Designing a minibinder for dynein light chain roadblock

A binder for this site had to cover a hydrophobic surface while accommodating the charged groups around it. The target, dynein light chain roadblock from Oligohymenophorea, presented nonpolar side chains along a helix and neighboring strands, with acidic and basic residues close by. Burying nonpolar surface generally helps proteins associate, but taking water away from a charge is costly unless a suitable partner replaces it.

Target sequence: MSEVEETLNRIKTHKSVQGIVIVNNEGNIIRTTYEGDQKSLGEKIAINIPQLAAKAKSTVRDLDENNHLVFLRIKSDRNEIMVAPDKDFMLIVVQGKSDKKEDAD

Starting binder, 73 residues: SDEEVAEFYEELSEEVKEKAEASDKPYLKLAHLRFSRYKFIAEYAEERGNGPVGKDEARLFFFLGVESYKKSQ

Folding the sequences together gives this model.
Amino acid sequence: MSEVEETLNRIKTHKSVQGIVIVNNEGNIIRTTYEGDQKSLGEKIAINIPQLAAKAKSTVRDLDENNHLVFLRIKSDRNEIMVAPDKDFMLIVVQGKSDKKEDAD
Amino acid sequence: SDEEVAEFYEELSEEVKEKAEASDKPYLKLAHLRFSRYKFIAEYAEERGNGPVGKDEARLFFFLGVESYKKSQ
């Protein structure tokens, strides 16, 4: 198992991580933890988050053409969504409110 | 470990940045971008962000960057 795969598996196992969605550049889900009765939530994430991320990417570039979006973090009263666009995919991690350093290890 | 990754990043990041600036090879550009993403996400996780989850998110981009660099060689 590659270092990338091992690291992804560790992200999935953090107690505060509610779910993960990875989409490709065509908008298709490559990987997700959302299954069963949560499957529709994963699909809504895969549809909506890339649209928001695309606007964030263009805004950063429009404000400074030499700048690049590193990640987008959306904090709501229920959770936090980290969005990291990459050239080949988009990583979306949803985590709960109380993820402090106590989840280390 | 996070410390080992940080050490490898420091050894590799400037070399990859210079090579990516000197050429149009797609995998060099990609490696540089992924290493940059590692750095920013790791710093955010350490100081202000989502702690252990954020550190693993950063490490993912480091290892993806290493894969891109290997493909560029």

All structures and binding effects described here were computed, and none was measured. Each candidate was built on the baseline, the best design up to that point, and compared with it. Substitutions were always in the binder.

1. The first candidate combined Asp56Thr and Glu67Leu in helix 3. Asp56 had rested against target Arg10 and Ile11, forming a salt bridge with Arg10 and a hydrogen bond to His14, while Glu67 only grazed target Ser2 and Val4. The pair was predicted to weaken binding greatly and was dropped. No reliable model of the complex emerged, and neither substitution could be blamed individually.

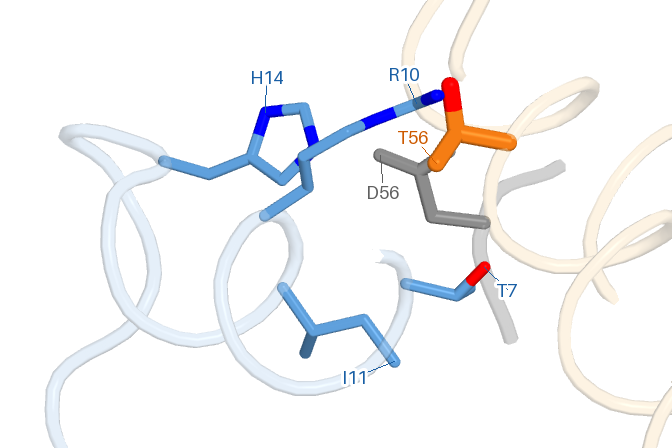
Asp56Thr overlaid on the earlier design's pose, with the old side chain in gray, the new one in orange, and target Thr7, Arg10, Ile11 and His14 in blue. The close-ups each come from a single predicted structure, whose polar contacts are dashed; some don't hold up in repeat predictions, and the text doesn't count them.

2. Leu64Phe enlarged a helix 3 residue that sat against target Val4 and Phe89. The prediction was a far less potent binder, so leucine stayed. The candidate could not be placed confidently on the target; perhaps the rigid ring did not fit the space that leucine occupied.

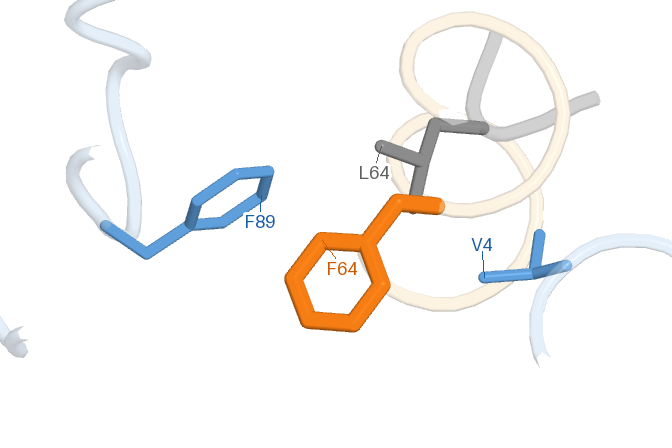
Leu64Phe overlaid on the earlier design's pose, beside target Val4 and Phe89.

3. Leu60Val shortened a helix 3 side chain that touched target Val4 and Thr7. Scoring suggested essentially unchanged binding, and the baseline stood. Valine met target Thr7, Leu8 and Leu91, apparently trading one patch of contact for a comparable one in this setting.

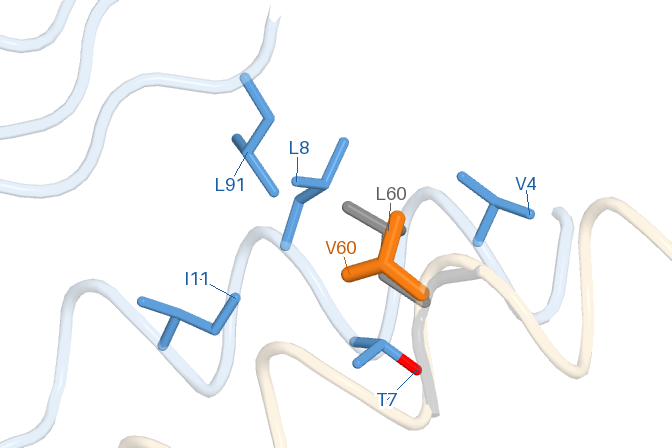
Leu60Val among target Val4, Thr7, Leu8, Ile11 and Leu91.

4. Gly51Asn added a side chain in the loop before helix 3, where glycine had made no lasting target contact. It was predicted to improve binding and entered the baseline. Asn51 only brushed target Gln95 and Ser98. Meanwhile, binder Asn50 lost its hydrogen bond to target Gln95, and binder Arg48 came near the similarly charged target Lys75. These contacts did not explain the gain.

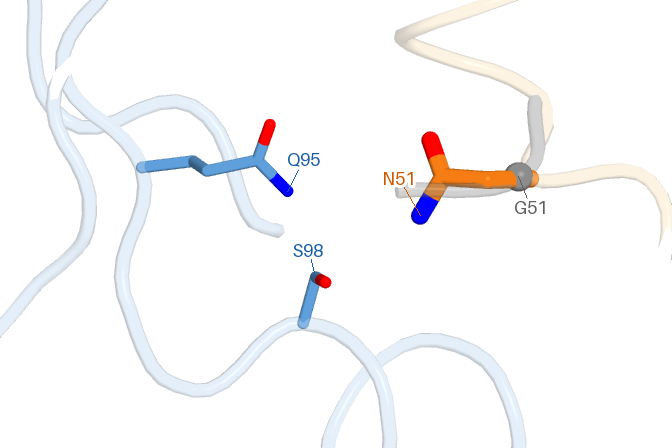
Gly51Asn near target Gln95 and Ser98.

5. Glu57Ile replaced a helix 3 acid that lay against target Met82 and formed a salt bridge with target Arg73. Modelling indicated a more potent binder, which became the baseline. Isoleucine contacted Met82, Leu91 and Val93 on the target's strands, while binder Tyr44 gained a hydrogen bond to target Arg73. A nonpolar side chain probably suited this greasy patch better than a partly buried charge.

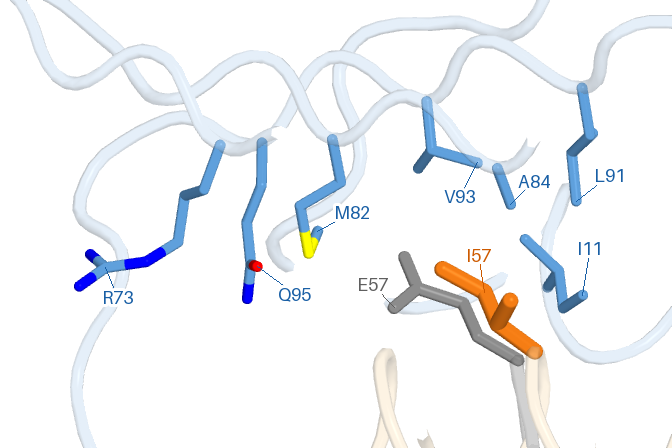
Glu57Ile with target residues including Arg73, Met82, Leu91 and Val93.

6. Arg34Val replaced the helix 2 arginine that formed salt bridges with target Asp86 and Asp88. Scoring suggested much poorer binding, and arginine was retained. There was no trustworthy bound structure to inspect, but valine could not offer that acidic loop a positive charge, a likely cause of the loss.

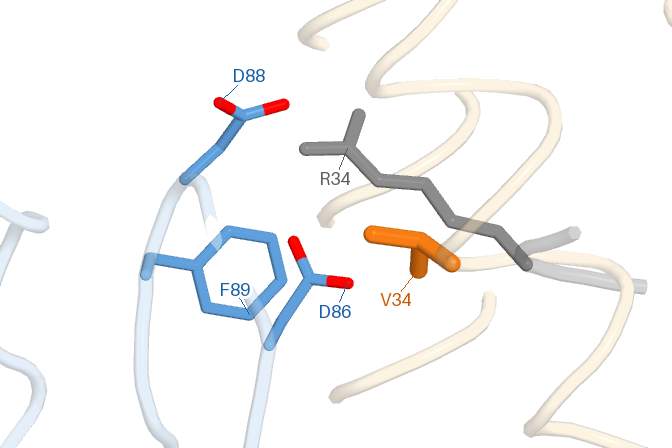
Arg34Val with target Asp86, Asp88 and Phe89.

7. Asn50Met and Asp56Glu came together. Loop residue Asn50 now had no persistent target contact, while Asp56 still touched target Ile11 and paired with Arg10. The combination was predicted to weaken binding sharply and was discarded. Met50 stayed disengaged, and Glu56 kept the aspartate's contacts. Elsewhere, some contacts appeared, but binder Leu30 left target Lys87, and binder Arg37 and Tyr44 lost hydrogen bonds to target Leu69 and Arg73, respectively. The interface may have shifted unfavorably, though either substitution could have been responsible.

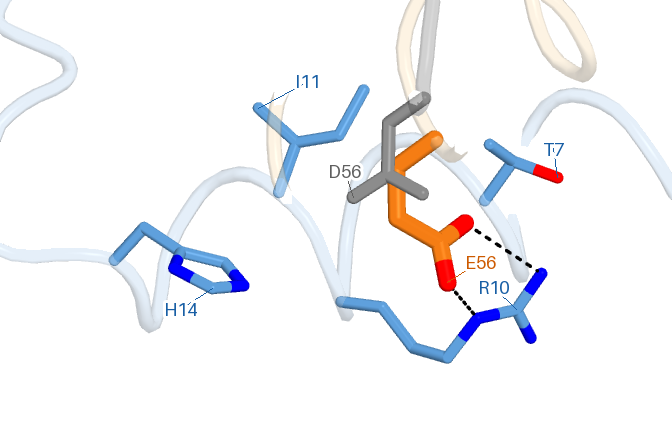
Asp56Glu beside target Thr7, Arg10, Ile11 and His14.

8. Ile41Tyr changed a helix 2 residue that leaned on target Phe71. The resulting binder was expected to be more potent, and the substitution was carried forward. Tyrosine kept that contact, reached target Ala84 and formed a hydrogen bond to the backbone of target Val70. Binder Phe40 also met target Phe71. A broad ring with a polar tip plausibly served both the nonpolar surface and the exposed backbone, outweighing contacts lost elsewhere.

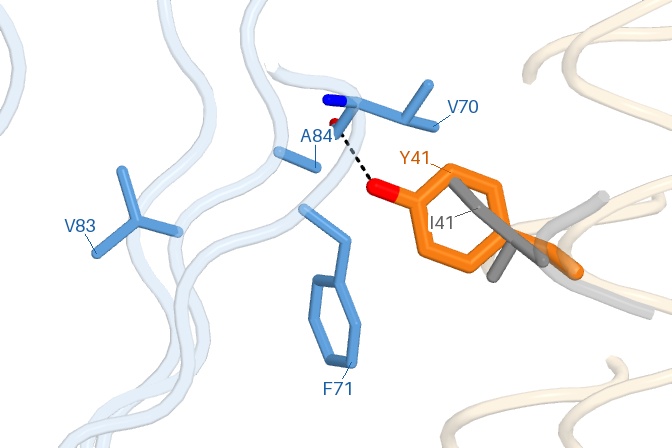
Ile41Tyr with target Val70, Phe71, Val83 and Ala84.

9. Leu60Val was tried on this newer baseline, where leucine touched target Val4 and Leu8. Scoring suggested poorer binding, so leucine remained. Valine contacted target Thr7 and Leu8 but not Val4. Since the same substitution had been neutral earlier, the value of leucine's longer reach seemed to depend on the surrounding interface.

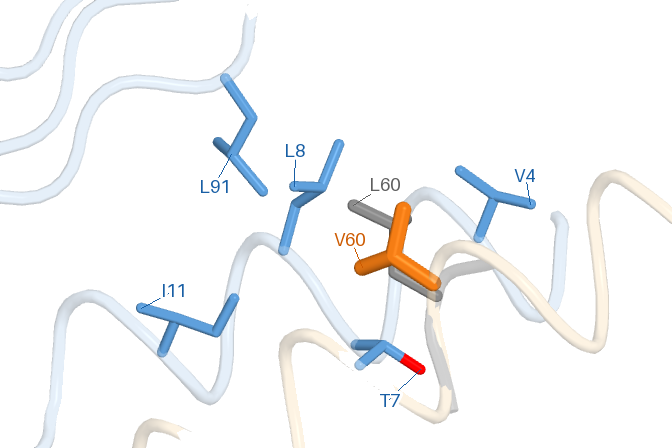
Leu60Val with target Val4, Thr7, Leu8, Ile11 and Leu91.

10. Pro52Glu altered the start of helix 3, where proline made only glancing contact with target His14. It was predicted to have little effect on binding and was not kept. Glutamate settled more fully against that histidine, but the added contact apparently offered no net benefit.

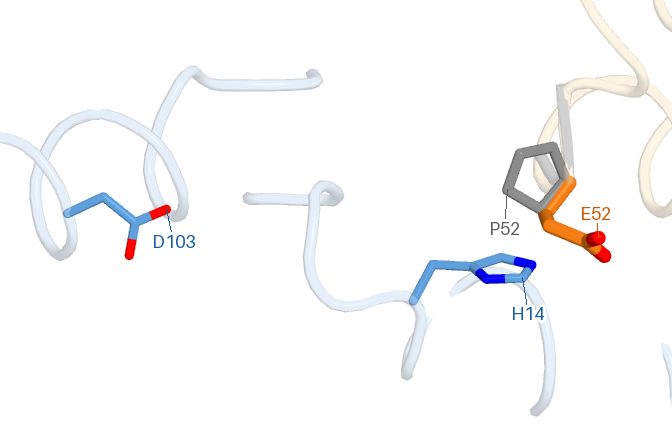
Pro52Glu with target His14 and Asp103.

11. Phe8Arg in helix 1 was paired with Leu33Phe in helix 2. Phe8 had no regular target partner, and Leu33 just skimmed target Lys87. Modelling pointed to a more potent binder, and both joined the baseline. Arg8 formed a salt bridge with target Glu3, Phe33 lay against target Asp86 and Lys87, and binder Arg37 gained hydrogen bonds to the backbone of target Leu69 and Pro85. Charge pairing and fuller coverage of the loop could each have helped, but their contributions were not separated.

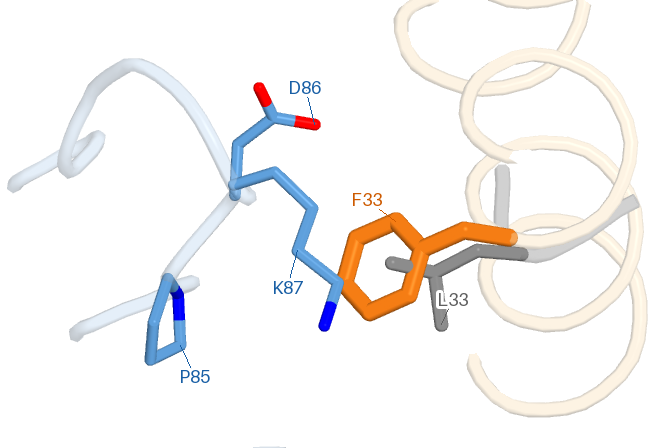
Leu33Phe beside target Pro85, Asp86 and Lys87.

12. Arg48Asp reversed the charge of a loop residue that sat near the likewise positive target Arg73. Scoring suggested about the same binding, leaving the baseline in place. Aspartate did form a salt bridge with that arginine. Water competes for charged groups, which may explain why an attractive pairing brought so little.

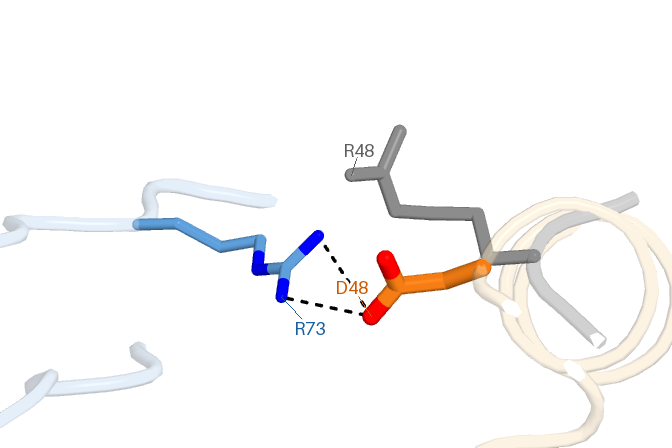
Arg48Asp beside target Arg73.

13. Arg37Trp and Glu67Phe introduced aromatic rings into helices 2 and 3. Arg37 had touched target Val70 and donated hydrogen bonds to the backbone of Leu69 and Pro85, while Glu67 rested on target Val4. The pair was predicted to weaken binding severely and was set aside. Trp37 contacted target Val70 and bonded to its backbone instead, while Phe67 found no stable partner. Losing arginine's span between target loops may have mattered, but position 67 could also have contributed.

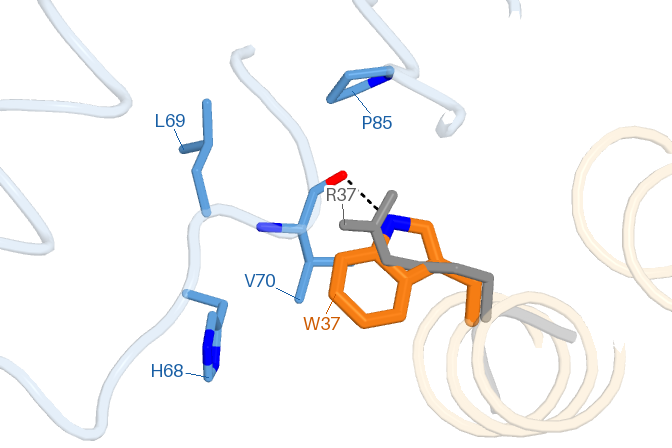
Arg37Trp with target His68, Leu69, Val70 and Pro85.

14. Arg48Glu put a longer acid in place of the arginine near target Arg73. The candidate was computed to be about as potent as the baseline and was not adopted. Glutamate also made the salt bridge, reinforcing the inference that this pairing was worth little by itself.

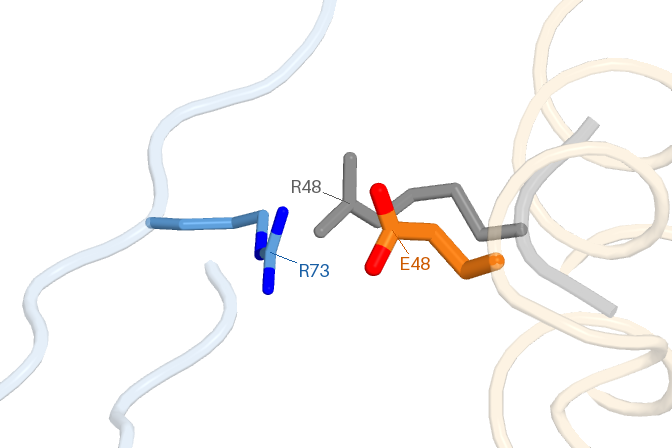
Arg48Glu beside target Arg73.

15. Arg48Asp was next combined with Gly54Ile. Arg48 still faced target Arg73, and Gly54 in helix 3 had no sustained target contact. Scoring suggested better binding, and both were carried forward. Asp48 formed its salt bridge, while Ile54 nestled against target Phe71 and Met82. Because Arg48Asp alone had been neutral on the same baseline, the gain probably came from isoleucine covering hydrophobic surface, although cooperation between them remained possible.

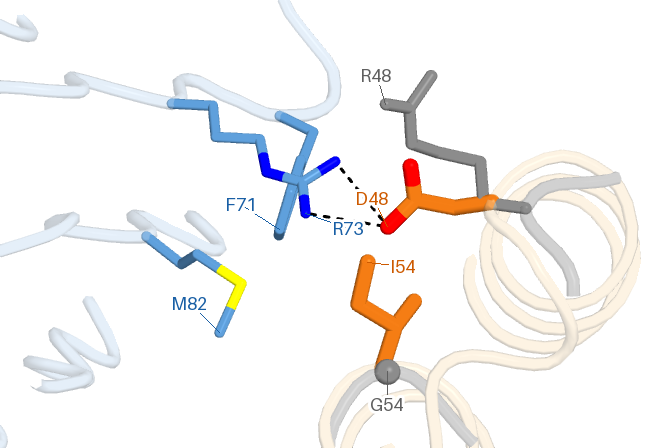
Arg48Asp and Gly54Ile with target Phe71, Arg73 and Met82.

16. Phe40Asp accompanied Asp56Asn. Phe40 in helix 2 had touched target Val70, while Asp56 lay against target Arg10 and Ile11, with a salt bridge to Arg10 and a hydrogen bond to His14. Together they had no appreciable predicted effect on binding, and the baseline stood. Asp40 still touched target Val70, and Asn56 kept the packing but lost those polar bonds. The salt bridge therefore seemed dispensable here. Given the threonine and glutamate candidates, shape may have mattered more than charge at position 56, though it was never changed alone.

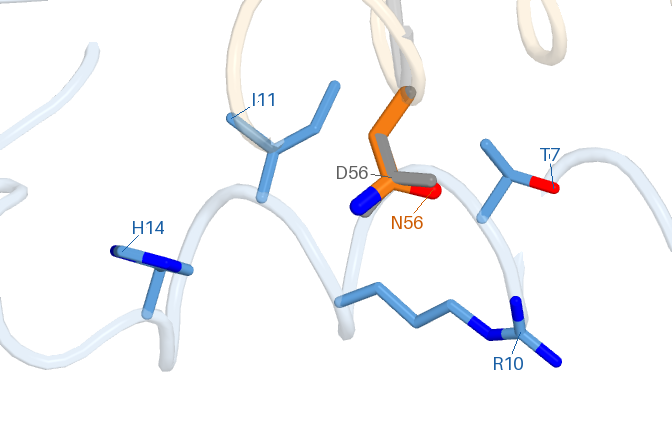
Asp56Asn beside target Thr7, Arg10, Ile11 and His14.

The best design overall was candidate 15, which was predicted to bind far better than the start and had a confidently modelled interface. It carried Phe8Arg, Leu33Phe, Ile41Tyr, Arg48Asp, Gly51Asn, Gly54Ile and Glu57Ile.

Final binder sequence: SDEEVAERYEELSEEVKEKAEASDKPYLKLAHFRFSRYKFYAEYAEEDGNNPVIKDIARLFFFLGVESYKKSQ

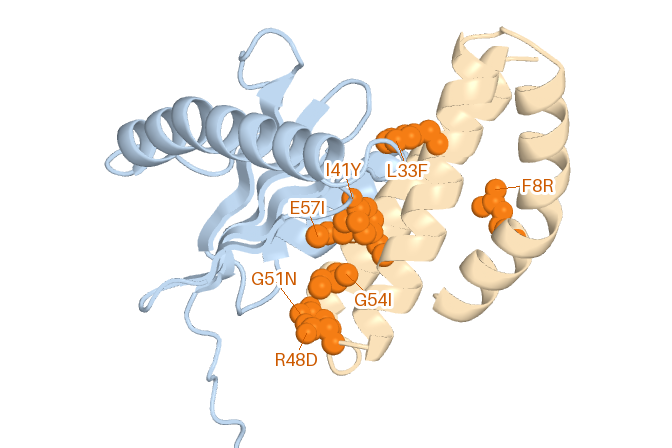
The whole final complex, with the target in pale blue, the binder in pale orange, and side chains that differ from the start as orange spheres.

The predictions favored a closely fitted hydrophobic center. That meant isoleucines at binder positions 54 and 57 over target Phe71, Met82 and Leu91, and leucines at 60 and 64 beside target Val4. Tyrosine at binder position 41 added both packing and a backbone hydrogen bond. Around this center, the preferred binder used Arg34 against target Asp86 and Asp88, Arg37 against the target's loop backbone, and aspartate, or possibly asparagine, at 56. Binder Arg8 and Phe33 were favored as a pair, and Asn51 for unclear reasons.

The predictions argued against valine at binder position 34, phenylalanine at 64 and, in the later interface, valine at 60. They also disfavored the combinations containing threonine or glutamate at 56, tryptophan at 37, or a hydrophobic residue at 67. Adding an acid alone at 48 or 52 did little for predicted binding, whereas covering the target's nonpolar strands repeatedly accompanied gains.